# A nanobody against a glutamate-rich helix of a streptococcal VOC protein

A glutamate stood at the centre of the site, projecting from a helix with other glutamates on either side and small alanines between them. It belonged to the target, a VOC domain-containing protein from Streptococcus, and the binder facing it was a nanobody (VHH).

Target sequence: MRMIDHFEIKVKDLQISEGFYRSFLAPLDYKLAFKTSSLISFLSPNSPHPGGDFWLTQGTQDPVHFAFLAENKEEVQACYEAGLEAGGRDNGVPGYRSEHPIYYAAFMIDLDGNNIEVVCHKE

Starting nanobody: DVQLVESGGGLVQPGGSLRLSCVASGFKLRHWRTGWVRQAPGKGLEWVSDINHTDNINYADSVKGRFAISRDNAKNTLYLQMNRLKPEDTAVYYCARHSYASRRGGKPRFAIAGQGTQVTVSS

This is the structural model for those sequences.
């Protein structure tokens, strides 16, 4: 199966965004992989990249949309709740998306304005 | 469906100890903020303690230093170790899952699904 090997976003405050993503991604079993004064990475359980597959660096950028894959609906719900607890803003409650078969997702605005999604493809 | 099954209550003398257990099904404890609430005779629900998905722990002032919350993720079981029990700890103890999406007045709501376990502290 082919996937993006790693992805990076720029965040205004590296430490605050580390806290947010540590919370939001915990139900997907992401772990902190690499951390310096200027960058932070997370590693999903299936990533072959030893340094991490999701990276935060300090800076500014225009908001983007991207999605994390969950294994089931419970994980989608749990990430959404964890994101709210960590200060994210609701952008779409967990639910089926009628435009696509077998598409269950939640959306949240992160601390830098990115539209982040967690999605699973389970009925 | 979410199910929470409490056990471990009983009659104990003041100064004694009890360990409560809560077996969860329908969700993974490691993904959610969960905890304990209690209801003394003729009183409303009182929050006791909780632990979130990244192991942050909070206690009510009335139990700090005497009670310890923990969980076993492999058994999907939440625990409450209660030491130096006092008559005012007499209550039905419930485990509960928090929801930030359902919060009221800026505070998370607790979802109770079990029958609770009775703790009676008396000489």
């Amino acid at each position: 199966m082919r996937m993006i090997d790693h992805f990076e976003i720029k965040v205004k405050d590296l430490q605050i965004s580390e806290g947010f993503y540590r919370s939001f991604l915990a139900p997907l079993d992401y772990k902190l992989a690499f951390k310096t004064s200027s960058l932070i990475s997370f590693l999903s359980p299936n990533s072959p990249h030893p340094g991490g597959d999701f990276w935060l660096t300090q800076g500014t950028q225009d908001p983007v949309h991207f999605a994390f894959l969950a294994e089931n609906k419970e994980e989608v719900q749990a990430c959404y709740e964890a994101g709210l607890e960590a200060g994210g803003r609701d952008n779409g409650v967990p639910g089926y998306r009628s435009e696509h078969p077998i598409y269950y997702a939640a959306f949240m605005i992160d601390l830098d304005g990115n539209n982040i999604e967690v999605v699973c493809h389970k009925e | 469906d979410v199910q929470l099954v409490e056990s471990g209550g009983g009659l104990v003398q003041p100064g004694g100890s009890l360990r409560l257990s809560c077996v969860a099904s329908g969700f993974k404890l490691r993904h959610w903020r969960t905890g304990w609430v209690r209801q003394a005779p003729g009183k409303g629900l009182e929050w006791v303690s909780d632990i979130n998905h990244t192991d942050n722990i909070n206690y009510a002032d009335s139990v700090k230093g005497r009670f310890a919350i923990s969980r076993d993720n492999a058994k999907n079981t939440l625990y409450l170790q209660m030491n130096r029990l006092k008559p005012e700890d007499t209550a039905v103890y419930y485990c509960a899952r928090h929801s930030y999406a359902s919060r009221r007045g800026g505070k998370p709501r607790f979802a109770i699904a079990g029958q609770g376990t009775q703790v009676t502290v008396s000489s």

All structures and binding outcomes described here were computed rather than measured. Residues are numbered sequentially along each chain, without an antibody numbering scheme.

That central glutamate was the target's E81. In the starting design it took hydrogen bonds from the nanobody's third loop, through S99 and the backbone of Y100 and A101. The first loop lay against target E74 and A78 and reached across to P27 and D29, while binder R33 and N52 met target E85. In the second loop, binder H53 hydrogen-bonded to target S23 and rested on A82.

Each mutant was made from the baseline, meaning the best design so far, and compared with it. Every replacement was in the nanobody.

## The first and third loops around target E81

The first mutant carried L29V, at a first-loop leucine with no lasting contact with the target. It was predicted to bind about as strongly as the baseline, which stayed unchanged. Valine made no steady contact either, so the smaller hydrophobic side chain probably served the loop about equally well.

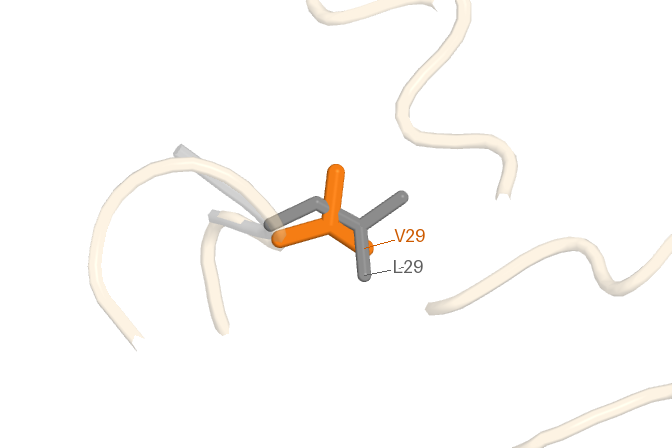
L29V is shown with the old side chain in gray and the new one in orange; target residues, blue in these close-ups, are too distant to appear here. Only one of the repeated predictions is pictured each time, with dashes for its possible hydrogen bonds; the text follows the consensus of the predictions, so the two can differ.

A101K put a lysine in place of the alanine whose backbone bonded to target E81. The replacement compromised predicted affinity and was dropped. The mutant could not be placed reliably on the target. Lysine might seem a natural partner for a glutamate, but the existing bond came from the main chain, and a long side chain may have hindered that close approach.

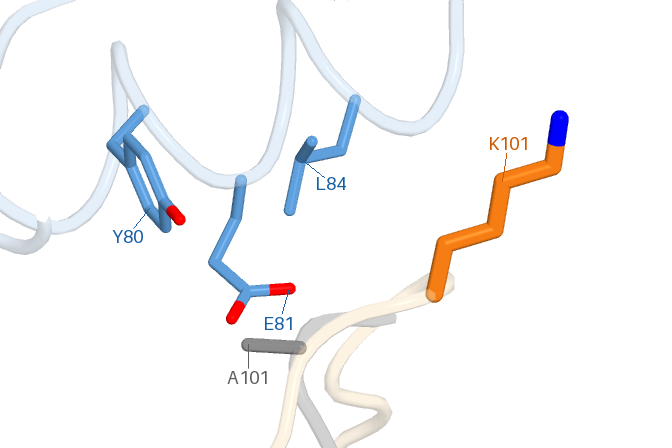
A101K, laid onto the baseline's pose, is shown with target Y80, E81 and L84.

T54E and A101Y changed the same alanine together with a second-loop threonine that only grazed target R22 and A26. When they were introduced, predicted binding declined, and neither was kept. The binding geometry was again uncertain. Tyrosine's bulk may have caused the same difficulty as lysine's, although the added glutamate could also have contributed.

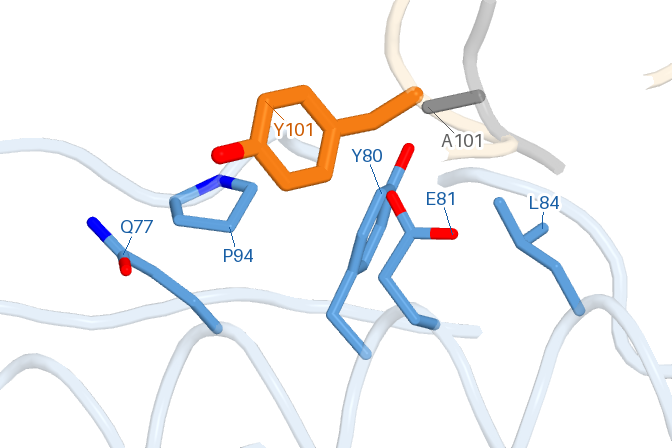
A101Y is shown with target Q77, Y80, E81, L84 and P94.

W32A removed a first-loop tryptophan that hydrogen-bonded to target E74 and lay across Q77, A78 and E81. This mutant was expected to bind more weakly than the baseline, so tryptophan stayed. No dependable structure of the complex emerged. The likely reason was that a methyl group could neither cover the helix as the indole ring had nor supply its hydrogen bond.

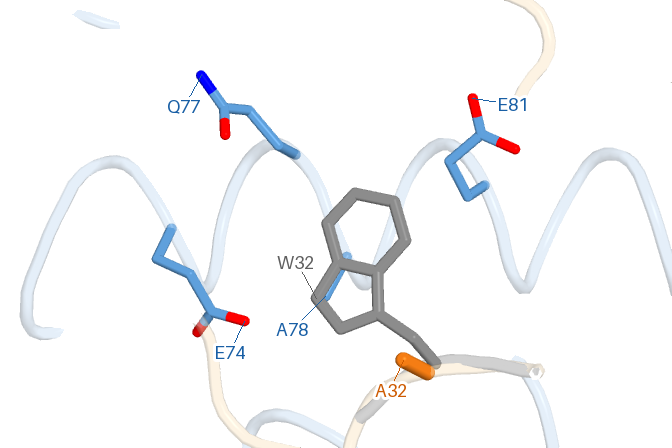
W32A, superimposed on the baseline's pose, is shown with target E74, Q77, A78 and E81.

## The flanks at target S23 and E74

H31Y and T54L came together. The first-loop histidine had rested on target P27, E74 and A78, with hydrogen bonds to E74 and the backbone of P27, while the threonine had skimmed R22 and A26. The pair boosted predicted affinity, and this mutant became the baseline.

Y31 gave up the histidine's hydrogen bonds but kept its packing partners, and it also reached target E75 for both packing and a hydrogen bond. L54 settled against target S23. Nearby, binder K28 took over from F27 in packing against E74. Both larger side chains plausibly covered more of the target, though their contributions could not be separated.

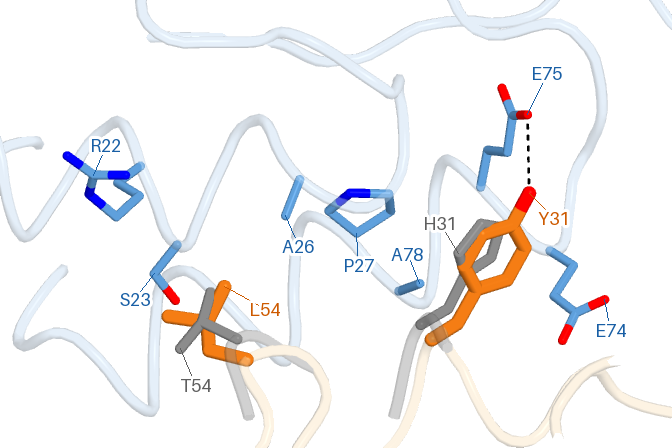
H31Y and T54L are shown with target R22, S23, A26, P27, E74, E75 and A78.

F27I and S102G replaced a phenylalanine that now only brushed target E74 and a third-loop serine with no stable contact. With both introduced, modelled binding improved, and both were carried forward. I27 packed against E74, K28 ceased to do so, and G102 stayed out of steady contact. Isoleucine may have fitted this edge better, or glycine may have eased a turn in the third loop.

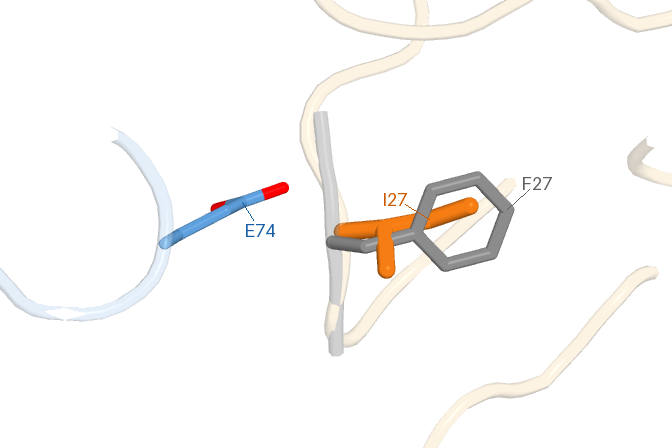
F27I is shown beside target E74.

## The helix face at target L84 and E85

The next mutant combined R33V and L54N. The arginine had formed a salt bridge with target E85, and the leucine had leaned on S23. This binder was predicted to bind far more weakly than the baseline and was set aside. Its position on the target was unresolved. Valine could not pair with a carboxylate and asparagine offered less hydrophobic surface, so either loss might have been responsible.

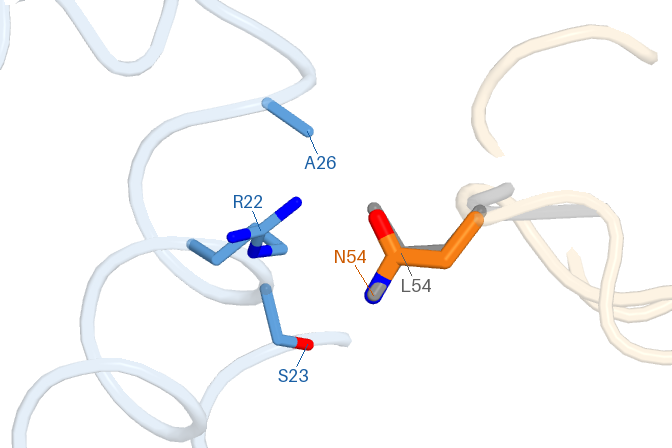
L54N, placed on the baseline's pose, is shown with target R22, S23 and A26.

R33K and Y100N altered that arginine along with the third-loop tyrosine, which lay on target L84 and E85 and bonded to E81 through its backbone. These replacements severely compromised computed affinity, and the baseline stood.

Much of the contact pattern survived. K33 still formed the salt bridge, and N100 kept the backbone bond, added another hydrogen bond to E81 and touched L84. Packing against E85 was gone, however. This suggested that a new polar contact was a poor trade for an aromatic ring, although lysine may also have been an imperfect substitute for arginine's broad charged group.

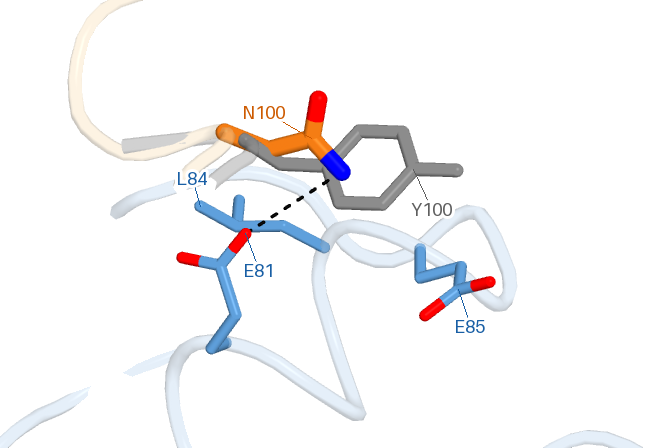
Y100N is shown with target E81, L84 and E85.

Y31W and Y100M exchanged two tyrosines, the first spanning target P27, E74, E75 and A78 and the second covering L84 and E85. When they entered the baseline, predicted binding declined steeply, so both tyrosines were retained. No trustworthy arrangement of the complex was obtained. Tryptophan lacked the hydroxyl that probably reached E75, and methionine lacked a flat ring, leaving two plausible causes.

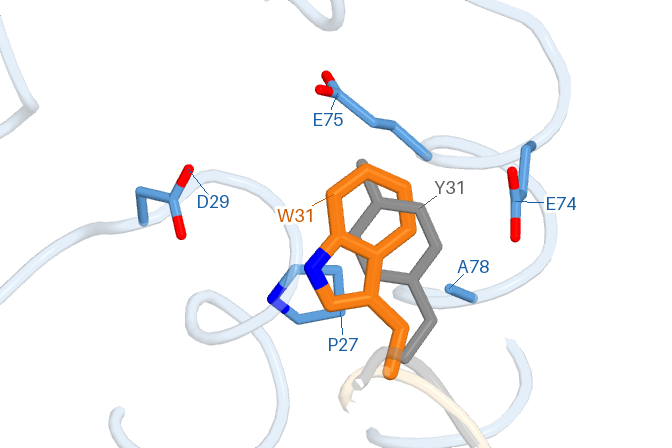
Y31W is shown with target P27, D29, E74, E75 and A78.

Y100M was then evaluated with K28S, at a first-loop lysine whose backbone hydrogen-bonded to target E74. This mutant was computed to bind much more weakly and was discarded. S28 kept the backbone bond and gained a further hydrogen bond to E74. M100 held its backbone bond to E81 but no longer packed against L84 or E85, and binder N52 lost its bond to E85.

Position 100 was never changed alone. Still, every mutant lacking its tyrosine fared far worse, consistent with a ring that covered the helix and perhaps steadied the contacts around E85.

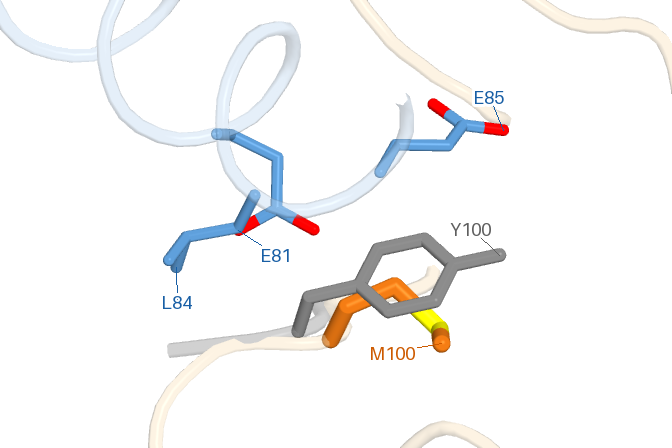
Y100M is shown with target E81, L84 and E85.

## The loop bases and the rim at target D29

F110I changed a phenylalanine near the end of the third loop that had no persistent contact with the target. The replacement boosted predicted affinity and joined the baseline. Isoleucine made no such contact either, so the interface contacts did not explain the gain. An effect on how the loop sat against the nanobody's own framework was one possibility.

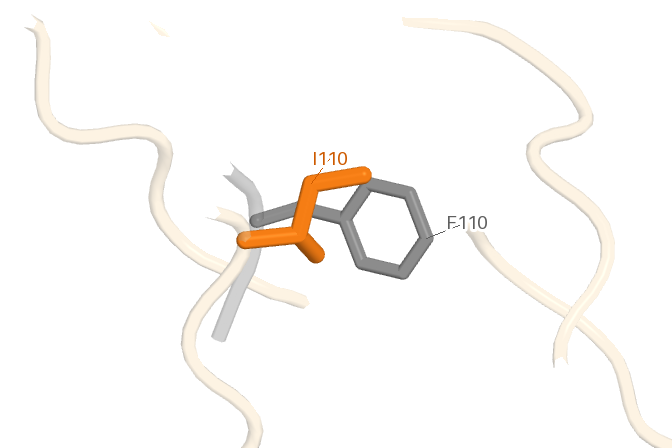
F110I is shown with no target residue near enough to be drawn.

R30H and S99R replaced the arginine that formed a salt bridge with D29, in a loop of the target, and the serine that hydrogen-bonded to E81. On their introduction, modelled binding fell sharply, and neither was kept. H30 had no steady partner, R99 scarcely reached E81, and the backbone bond from binder A101 to E81 disappeared. Histidine was probably too short and too weakly charged for D29, while arginine may have been too large for the close fit around E81.

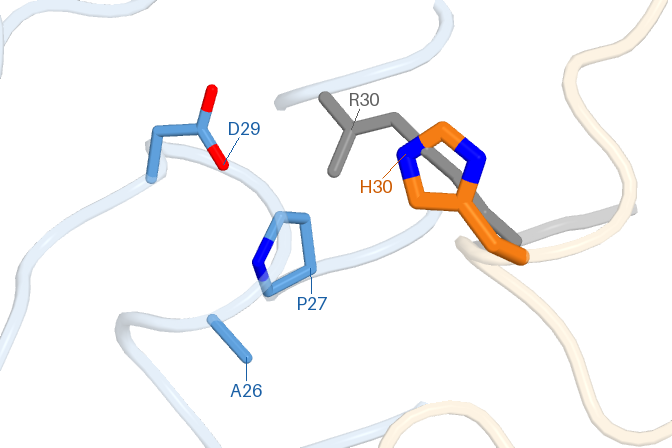
R30H is shown with target A26, P27 and D29.

G26P was evaluated at the start of the first loop, where glycine made no regular contact with the target. This mutant was predicted to bind more strongly and became the baseline. Proline only grazed target E74, which seemed too little to explain the result. Because its ring restricts the backbone, it may have held the loop in a shape suited to the site.

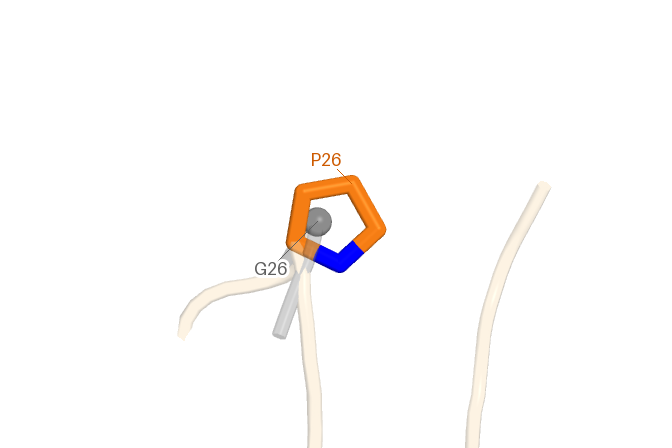
G26P is shown without target residues, none being close enough to draw.

## Polar contacts across the site

N52W put a tryptophan in place of the second-loop asparagine that hydrogen-bonded to target E85. The replacement greatly compromised expected affinity and was rejected. The mutant had no well-defined placement on the target. A large indole probably could not fit where the compact amide had approached the helix, nor reproduce its bond.

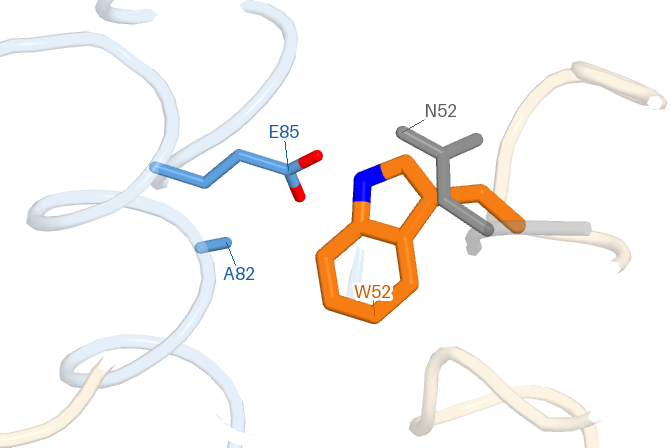
N52W is shown with target A82 and E85.

P26G and R30S removed the proline that lightly touched target E74 and the arginine paired with D29. When both were introduced, predicted binding declined greatly, and the baseline was unchanged. Neither new residue held a contact with the target. Restoring glycine undid an earlier gain, so the lost salt bridge could not take all the blame, though both mutants that gave up R30 fared far worse.

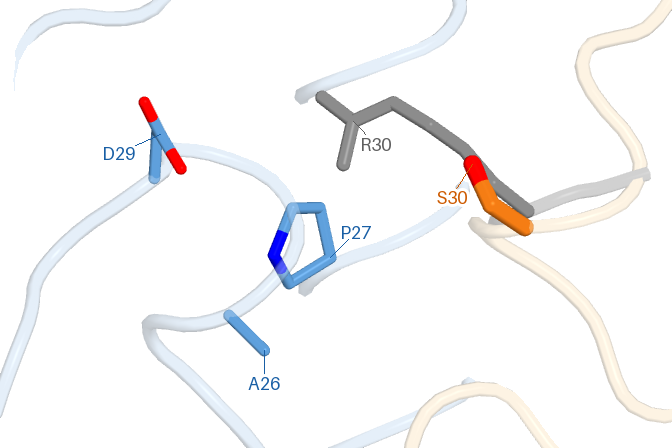
R30S is shown with target A26, P27 and D29.

K28N and A101H changed two residues that bonded through their backbones, to target E74 and E81 respectively. This mutant was modelled as binding more weakly than the baseline and was not kept. N28 preserved its backbone bond and added another hydrogen bond to E74. H101 packed against target Y80 and hydrogen-bonded to it, but lost the backbone bond to E81. Together with the lysine and tyrosine mutants, this suggested that a large side chain at position 101 cost more than its new contacts could repay.

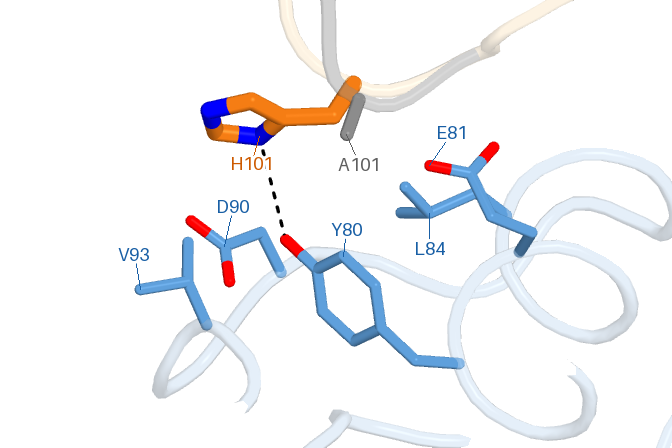
A101H is shown with target Y80, E81, L84, D90 and V93.

## The whole interface

The best design overall carried G26P, F27I, H31Y, T54L, S102G and F110I. It was predicted to bind far better than the starting nanobody, and its interface was modelled with confidence.

Final nanobody: DVQLVESGGGLVQPGGSLRLSCVASPIKLRYWRTGWVRQAPGKGLEWVSDINHLDNINYADSVKGRFAISRDNAKNTLYLQMNRLKPEDTAVYYCARHSYAGRRGGKPRIAIAGQGTQVTVSS

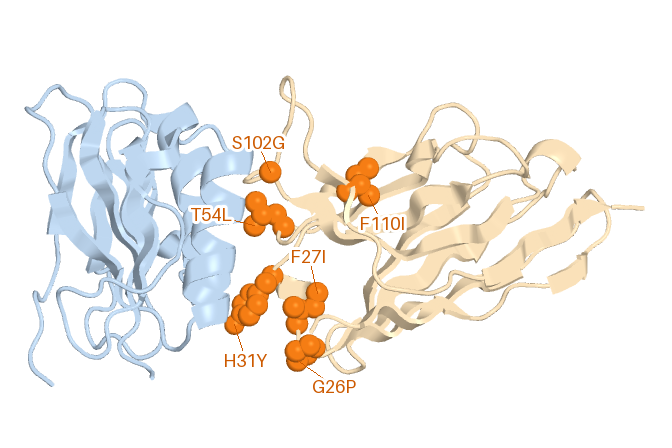
The final complex is shown with the target in pale blue, the nanobody in pale orange and the side chains that differ from the start as orange spheres.

The predictions favored a binder that laid aromatic rings along the target's acidic helix. Binder Y31 spanned target P27, E74, E75 and A78, W32 covered the stretch from E74 to E81, and Y100 lay over L84 and E85. Polar partners surrounded these rings: arginines at binder positions 30 and 33 for target D29 and E85, a compact asparagine at 52 for E85, and H53, which was never varied, for S23. Single replacements supported W32 and N52, whereas the evidence for the arginines and tyrosines came from paired changes.

Around target E81, the predictions favored small residues at binder positions 99 and 101, with the third loop's backbone close enough to bond. At the margins they preferred proline at 26 and isoleucine at 110 and, as members of pairs, isoleucine at 27, leucine at 54 and glycine at 102. They argued against bulk at 52, 101 and probably 99, against removing the rings at 32 and 100, and against giving up the salt bridges. Even on this acidic surface, mutants that placed a long, positively charged side chain beside E81 were predicted to bind more weakly.